# Antibody variants against a Sphingomonadales ribbon-helix-helix protein

The target is a ribbon-helix-helix domain-containing protein from Sphingomonadales.

Target sequence: MSEVPVSGASGPDAASPFGPPVKRSVTIAGHQTAISLEPIFWAALRVEAVRQELPINALIARIDLDRMSADPAPNLASAIRCWLFDRQAAASDKNYSQ

Starting Fv, numbered sequentially along each chain: VH: EVTLKESGPALVKPTQTLTLTCTFSGFSLSTFLMGVGWIRQPPGKALEWLANIDDDDDKVYNPSLKNRLTISKDTSKNQVVLTMTNMDPVDTATYYCARIDRVNFDVWGQGTMVTVSS VL: DIQMTQSPSSLSASVGDRVTITCLASEDIFKFLAWYQQKPGKAPKLLIYAASNLQSGVPSRFSGSGSGTDYTLTISSLQPEDFATYYCQQQFKYPWTFGGGTKVEIK

Predicted complex (target, then binder):
């Protein structure tokens, strides 16, 4: 069977979703910041950025703004993981009406 | 030292397809969020963004030109290729390729002038 | 699409003058803005990224500021080598768009 699109899986064998966090520098709100995320989340960010027609930095900046409305606000890495999970849950609900 | 250089025809006839090659050195398109973009500038006019390609082979096109543009890369040759179909005299411009570091065009090629005329 | 309105379109100033160029975005771009310098016959050169950060090798007389929709490039003491056209560019949303340019002429 052709693979279901599993974003972030690249290379000869499918990578485990449990890889260690990878630290990357991104530009947000006029300055650079470092974010540590597991590879599966970096891949999900790329997929979502393409879908929304935004650079990945711009998508992260929007998530950063959204987290500030929470009380208490989670750290950015946590906010990204939660945001991506919530997007996947919403997308699954829509697909069931098909 | 990071360098990029555009190559392709200086003269193209209307309706022909333009193929431009960006040959670069000093960086790899396998580096996280590294990319190459294409920008053009008609004589005496402002810069116009055309297309980007990144390390993950994600491609983004200016929607005003999307069905005319194709971008691809050959990481082993350090090359990025832009193809633009159905050329018209209004497409006469200097065409630049530039390195994208995250979102910034931080190093540019010298540009290549493409004239479209009968 | 995000439109970038740059003003003035041209200006003349003397060596040593303080020069200010403005760039107005049609919607918030969250400091995803770059400034470029282009001399005649040459490729653009990145000056400022992320609205206010000076690119390596750029003289400290150049500075950027702004947020939201309003952004400014300032040259604190204009030098003869600063004769050029300056462009802003937003990098927040595709398509990426440039301002119309500001041509700076030295008296």
């Amino acid at each position: 069977m052709s693979e279901v699109p599993v974003s972030g899986a690249s290379g000869p064998d499918a990578a485990s979703p449990f890889g260690p966090p990878v630290k990357r520098s991104v530009t947000i709100a006029g300055h650079q910041t470092a974010i540590s995320l597991e590879p599966i989340f970096w891949a999900a960010l790329r997929v979502e950025a393409v879908r929304q027609e935004l650079p990945i930095n711009a998508l992260i900046a929007r998530i950063d703004l959204d987290r500030m409305s929470a009380d208490p606000a989670p750290n950015l890495a946590s906010a990204i993981r939660c945001w991506l999970f919530d997007r996947q849950a919403a997308a699954s609900d829509k697909n069931y009406s098909q | 030292e990071v360098t990029l250089k555009e190559s392709g025809p200086a003269l193209v006839k209307p309706t022909q397809t333009l193929t431009l090659t960006c040959t670069f050195s000093g960086f790899s398109l396998s580096t996280f969020l590294m990319g190459v973009g294409w920008i053009r500038q008609p004589p005496g006019k402002a810069l116009e963004w055309l297309a980007n390609i990144d390390d993950d082979d994600d491609k983004v096109y200016n929607p005003s030109l999307k069905n005319r543009l194709t971008i691809s890369k050959d990481t082993s040759k350090n090359q990025v290729v832009l193809t633009m179909t159905n050329m018209d005299p209004v497409d006469t411009a200097t065409y630049y390729c530039a390195r994208i570091d995250r979102v910034n065009f931080d190093v540019w090629g010298q540009g290549t002038m493409v004239t479209v005329s009968s | 699409d995000i439109q970038m309105t740059q003003s003035p379109s041209s200006l003349s100033a003397s060596v040593g003058d303080r020069v200010t160029i403005t760039c107005l975005a049609s919607e918030d771009i969250f400091k995803f803005l770059a400034w470029y310098q282009q001399k005649p016959g040459k490729a653009p050169k990145l000056l400022i990224y992320a609205a206010s950060n000076l690119q390596s090798g750029v003289p400290s007389r150049f500075s950027g500021s702004g947020s939201g929709t309003d952004y400014t490039l300032t040259i604190s003491s204009l030098q003869p080598e600063d004769f050029a056209t300056y462009y802003c560019q937003q990098q927040f949303k595709y398509p990426w768009t440039f301002g119309g340019g500001t041509k700076v002429e030295i008296k």

All structures and effects on binding here are computed rather than measured, and reflect how a prediction model judges the interface.

## Round 1: Heavy arginine 102 to isoleucine

Mutating heavy arginine 102 to isoleucine, in CDR-H3, is computed to be unfavorable. Arginine hydrogen bonds to target Ser25, which a hydrocarbon side chain cannot do. The variant has no reliable modelled pose, so a need for polarity here is only an inference. The starting design remains the template.

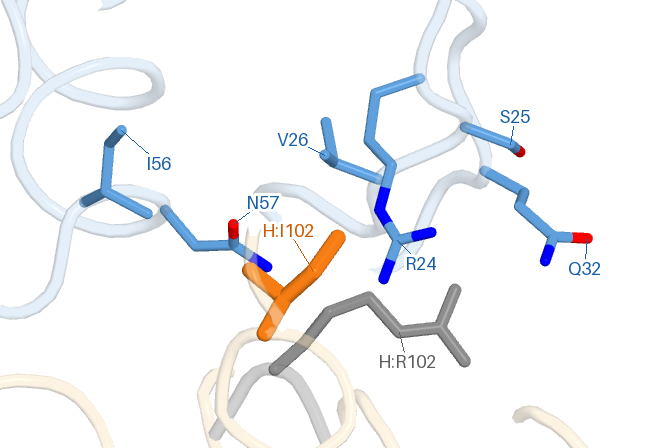
Heavy arginine 102 to isoleucine, with the old side chain gray, the new one orange, and target residues including Ser25, Val26 and Asn57 blue. The close-ups each come from a single predicted structure, whose polar contacts are dashed; the discussion ignores those that don't recur across predictions.

## Round 2: Heavy phenylalanine 32 to tryptophan

Heavy phenylalanine 32 to tryptophan, in CDR-H1, is predicted to boost binding. Phenylalanine rests against target Arg24, Trp42 and Arg46. Tryptophan keeps the Arg24 and Trp42 contacts and adds a hydrogen bond to the target Ser25 backbone, so it probably helps by combining an aromatic face with a donor.

Elsewhere, heavy Asp56 gains a salt bridge to target Arg46, while heavy Val103 loses contact with target Asn57 and light Lys31 with target Gly30. This variant becomes the template.

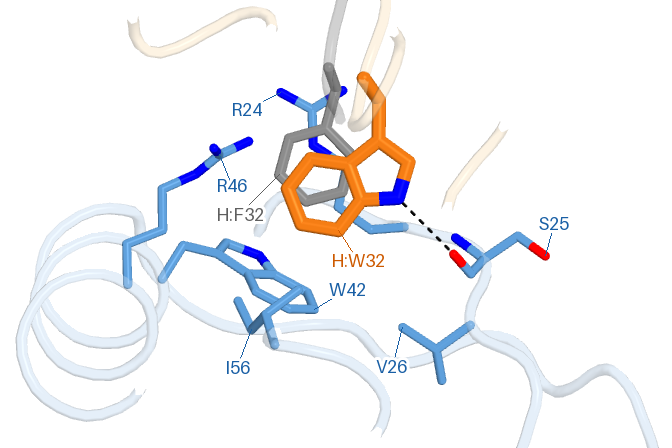
Heavy phenylalanine 32 to tryptophan, shown with target Arg24, Ser25, Trp42 and Arg46.

## Round 3: Light alanine 50 to serine

Predicted affinity is higher with light alanine 50 to serine, in CDR-L2. In the template, alanine only grazes target Thr27 and Gly30, whereas serine settles against Gly30. Glycine leaves the backbone of this target loop exposed, which may suit a slightly larger, polar neighbor. The mutation is carried forward.

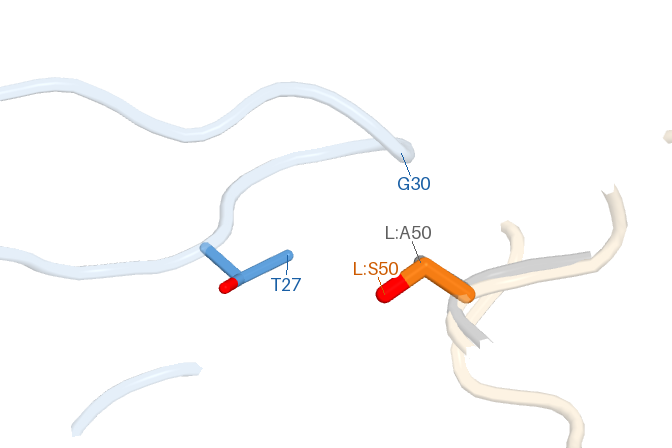
Light alanine 50 to serine, beside target Thr27 and Gly30.

## Round 4: Light phenylalanine 92 to methionine

Light phenylalanine 92 to methionine, in CDR-L3, scores about level with the template. The ring lies against Ala58 and Arg62 on a target helix, and methionine retains only the Ala58 contact. Nonpolar coverage of Ala58 may therefore matter more than reaching Arg62. The template keeps phenylalanine.

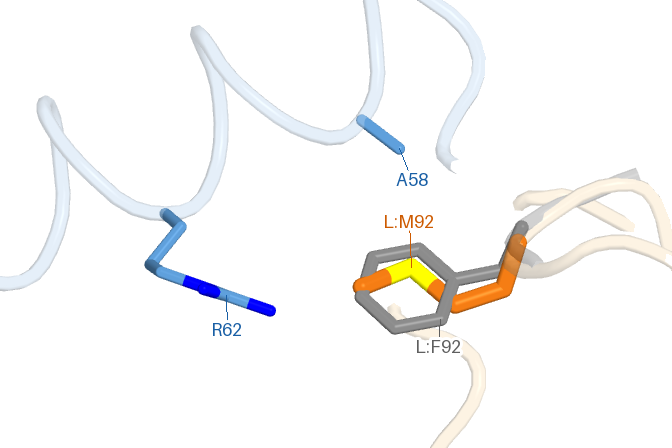
Light phenylalanine 92 to methionine, with target Ala58 and Arg62.

## Round 5: Light tyrosine 94 to leucine

Changing light tyrosine 94 to leucine, also in CDR-L3, is predicted to diminish binding sharply. Tyrosine lies along the target loop of Glu53, Leu54 and Pro55, and its backbone hydrogen bonds to that of Glu53. The leucine variant cannot be placed with confidence. Leucine has the same backbone groups, so the broad ring may be what holds the loops together. Tyrosine stays.

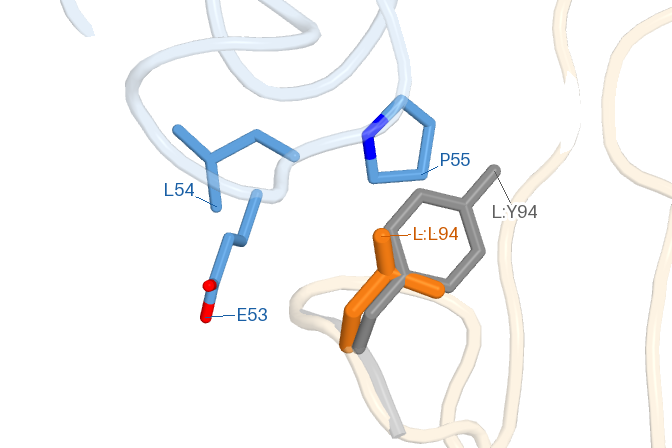
Light tyrosine 94 to leucine, overlaid on the earlier design's pose, with target Glu53, Leu54 and Pro55.

## Round 6: Heavy valine 103 to isoleucine

Heavy valine 103 to isoleucine, in CDR-H3, is inferior by the score. Valine contacts target Pro55, while isoleucine meets target Asn57 instead. Trading a nonpolar proline ring for a polar neighbor is plausibly a poor exchange for a hydrocarbon side chain. Valine is retained.

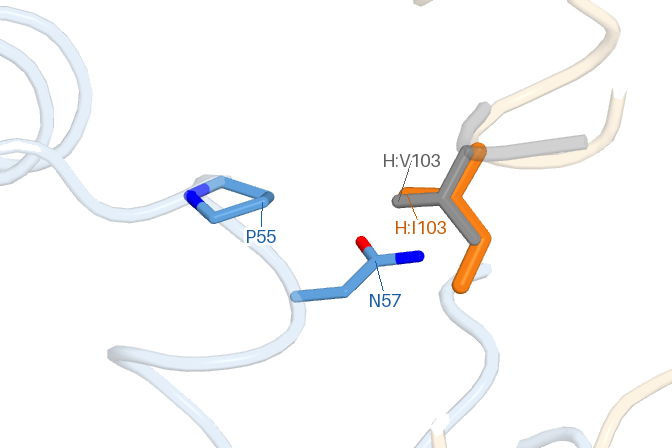
Heavy valine 103 to isoleucine, near target Pro55 and Asn57.

## Round 7: Light phenylalanine 32 to tyrosine

With light phenylalanine 32 to tyrosine, in CDR-L1, the design scores far below the template. Phenylalanine sits against Asn57, Ala58 and Ala61 on the target helix. The variant yields no trustworthy pose to inspect, but the added hydroxyl might lack room or be buried without a partner. The template is unchanged.

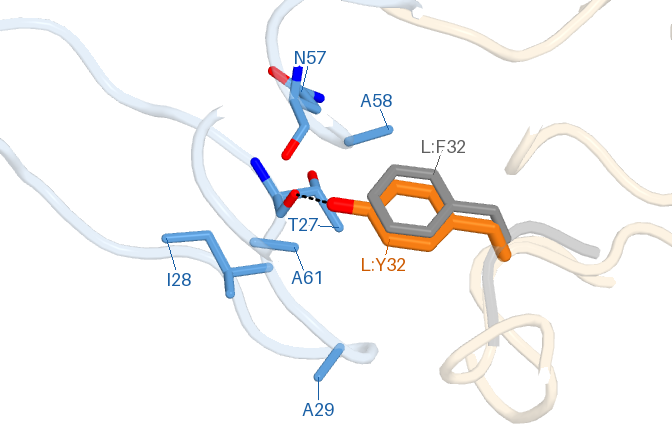
Light phenylalanine 32 to tyrosine, among target residues including Ile28, Asn57, Ala58 and Ala61.

## Round 8: Light phenylalanine 32 to proline

Light phenylalanine 32 to proline is computed to be strongly unfavorable. The ring's contacts with target Asn57, Ala58 and Ala61 disappear, and proline makes no lasting ones of its own. A new salt bridge from heavy Asp58 to target Arg46 does not compensate. Together with the tyrosine result, this suggests that the site needs a large, wholly nonpolar side chain, so phenylalanine stays.

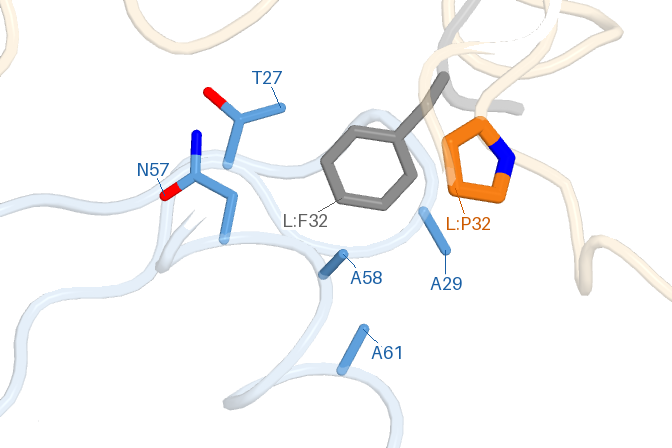
Light phenylalanine 32 to proline, with target Thr27, Ala29, Asn57, Ala58 and Ala61.

## Round 9: Light phenylalanine 92 to tyrosine

Predicted affinity is lower for light phenylalanine 92 to tyrosine. The target Ala58 contact survives, but packing against target Arg62 gives way to a hydrogen bond. Since methionine is tolerated, the position seems to prefer nonpolar side chains, and the new bond may not repay the cost of taking water from the hydroxyl. The mutation is dropped.

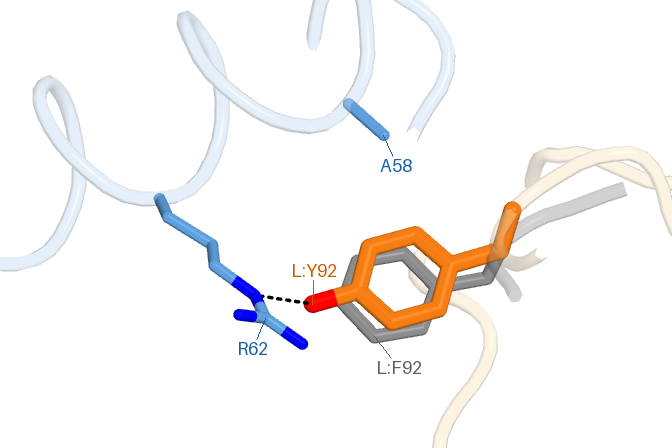
Light phenylalanine 92 to tyrosine, next to target Ala58 and Arg62.

## Round 10: Light tyrosine 94 to lysine

Light tyrosine 94 to lysine is far inferior by the score. Tyrosine's fit along target Glu53, Leu54 and Pro55 is replaced by no dependable pose. Lysine might look like a partner for the acidic Glu53, but this result and the leucine one both point toward a need for the ring. The template keeps tyrosine.

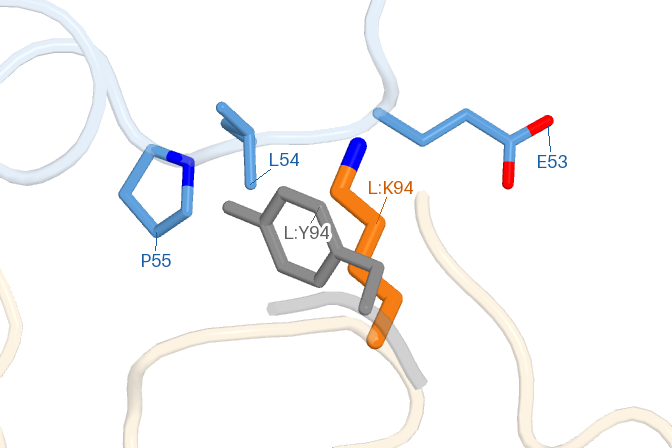
Light tyrosine 94 to lysine, shown with target Glu53, Leu54 and Pro55.

## Round 11: Light phenylalanine 30 to leucine

Light phenylalanine 30 to leucine, in CDR-L1, scores above the template. Phenylalanine touches target Leu65, whereas leucine meets target Ala61, one helical turn away. Light Phe32 also contacts that alanine, so leucine may complete a more compact hydrophobic cluster. The mutation joins the template.

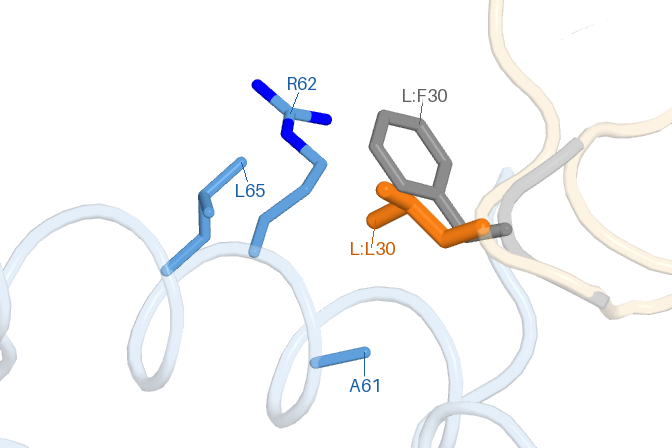
Light phenylalanine 30 to leucine, with target Ala61, Arg62 and Leu65.

## Round 12: Heavy tryptophan 32 to glutamate

Mutating heavy tryptophan 32 to glutamate makes predicted affinity much lower. Tryptophan engages target Arg24, Ser25 and Trp42, but glutamate holds no stable contact, and the antibody shifts. Heavy Leu33 leaves target Ile56, and heavy Asp54 and Asp55 lose their salt bridges to target Arg46, although light Leu30 picks up target Arg62. The aromatic side chain appears to seat this whole region, and it is retained.

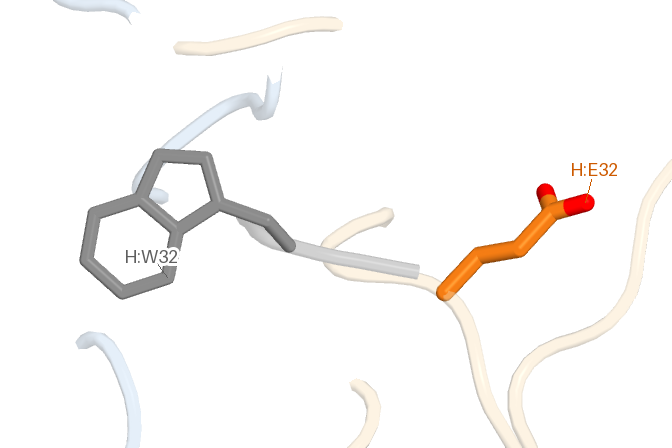
Heavy tryptophan 32 to glutamate, with the old binder overlaid on the new pose and no target residue near enough to draw.

## Round 13: Heavy arginine 102 to glutamine

Heavy arginine 102 to glutamine is computed to be favorable. Where arginine bonds only to target Ser25, glutamine hydrogen bonds to the backbone of target Ser25 and Thr27, and also to target Asn57. It lies against target Val26 and Thr27 as well, and heavy Val103 regains its contact with target Asn57.

An amide both donates and accepts hydrogen bonds, which likely suits this target strand better than arginine's donors or isoleucine's hydrocarbon. The variant becomes the template.

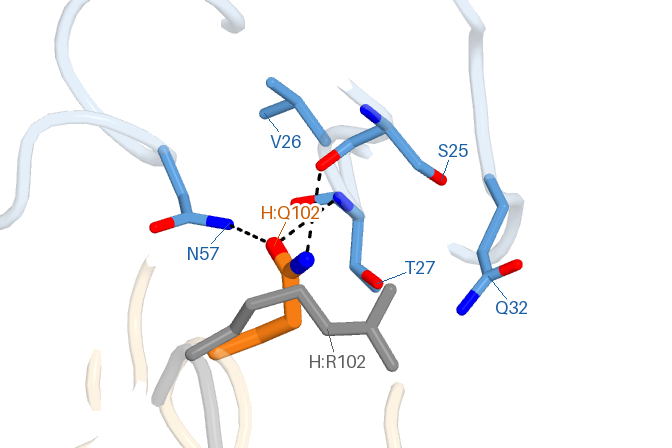
Heavy arginine 102 to glutamine, alongside target Ser25, Val26, Thr27 and Asn57.

## Round 14: Heavy tryptophan 32 to arginine

Heavy tryptophan 32 to arginine is predicted to diminish binding. Arginine still touches target Arg24, but brings like charges together and gives up target Trp42 and Ser25. As with glutamate, heavy Leu33 loses target Ile56, and the salt bridges from heavy Asp54 and Asp55 to target Arg46 break.

Target Arg46 does gain a backbone hydrogen bond with heavy Asp56 and a salt bridge with heavy Asp58, which may soften the loss. Neither charge replaces the aromatic surface, and tryptophan stays.

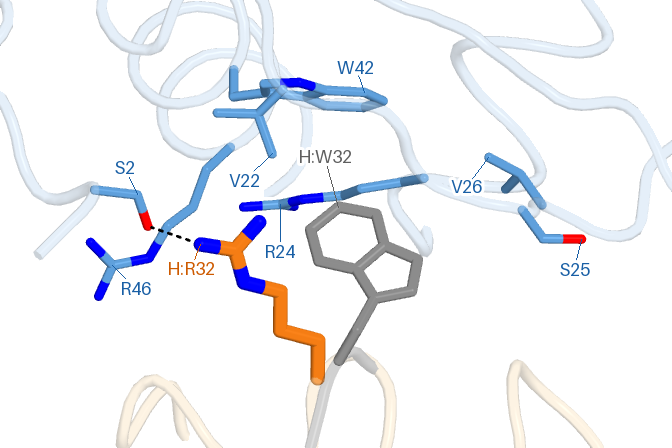
Heavy tryptophan 32 to arginine, among target residues including Arg24, Ser25, Trp42 and Arg46.

## Round 15: Heavy glutamine 102 to glutamate

Predicted affinity is essentially unchanged by heavy glutamine 102 to glutamate. Glutamate keeps the packing and backbone bond at target Thr27 and the bond to target Asn57, and adds one to the Thr27 side chain. It loses target Ser25 and Val26, while light Ser50 loses target Gly30. A polar group with this reach seems to matter more than neutrality. Glutamine remains in the template.

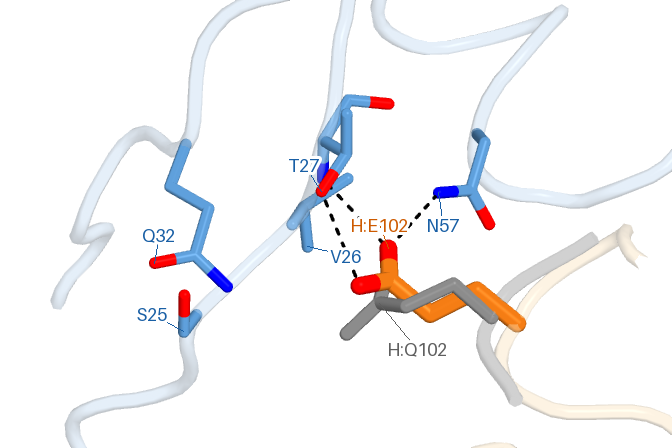
Heavy glutamine 102 to glutamate, with target Ser25, Val26, Thr27 and Asn57.

## Round 16: Light asparagine 53 to leucine

Light asparagine 53 to leucine, in CDR-L2, is computed to be roughly neutral. Asparagine hydrogen bonds to the target Gly30 backbone, while leucine merely brushes target Gly30 and His31. Light Phe32 meanwhile gains contact with target Ile28. Either the bond contributes little or the new packing offsets its loss. Asparagine is kept.

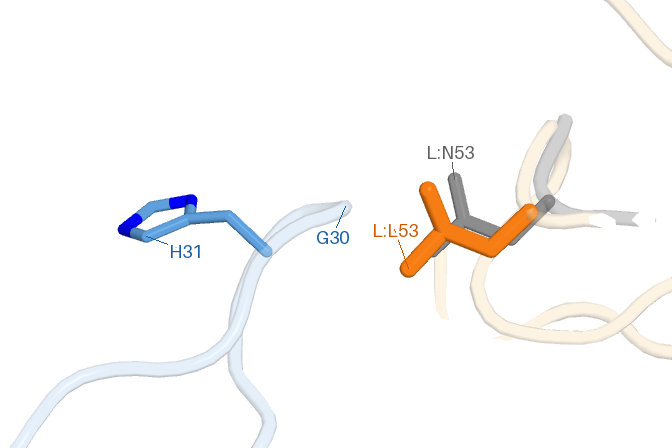
Light asparagine 53 to leucine, near target Gly30 and His31.

## The best design and what the predictions favor

The best design is the template from round 13, which scores far above the start and has a confidently predicted interface. It combines heavy phenylalanine 32 to tryptophan, heavy arginine 102 to glutamine, light phenylalanine 30 to leucine and light alanine 50 to serine.

Final sequence: VH: EVTLKESGPALVKPTQTLTLTCTFSGFSLSTWLMGVGWIRQPPGKALEWLANIDDDDDKVYNPSLKNRLTISKDTSKNQVVLTMTNMDPVDTATYYCARIDQVNFDVWGQGTMVTVSS VL: DIQMTQSPSSLSASVGDRVTITCLASEDILKFLAWYQQKPGKAPKLLIYSASNLQSGVPSRFSGSGSGTDYTLTISSLQPEDFATYYCQQQFKYPWTFGGGTKVEIK

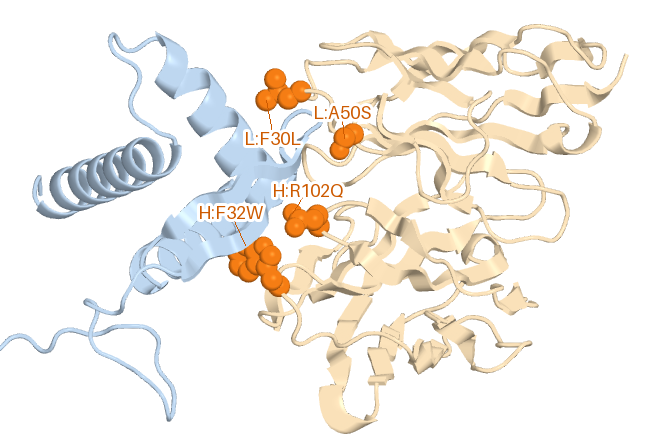
The whole final complex, with the target pale blue, the binder pale orange, and side chains that differ from the start as orange spheres.

The predictions favor three aromatic anchors: heavy Trp32 against target Arg24 and Trp42, light Phe32 against the target helix at Asn57, Ala58 and Ala61, and light Tyr94 along the target loop from Glu53 to Pro55. At heavy 102, they favor glutamine or glutamate bonding to target Thr27 and Asn57.

Around these, the preferred side chains are compact: valine at heavy 103, leucine at light 30 and serine at light 50. Light 92 accepts phenylalanine or methionine, and light 53 asparagine or leucine. Heavy Asp54, Asp55 and Asp56 form modelled salt bridges with target Arg46, though no mutation tests them directly.

The predictions argue against a charge at heavy 32, a hydrocarbon such as isoleucine at heavy 102, extra bulk at heavy 103, loss of the aromatic ring at light 32 or 94, and a hydroxyl on the ring at light 32 or 92.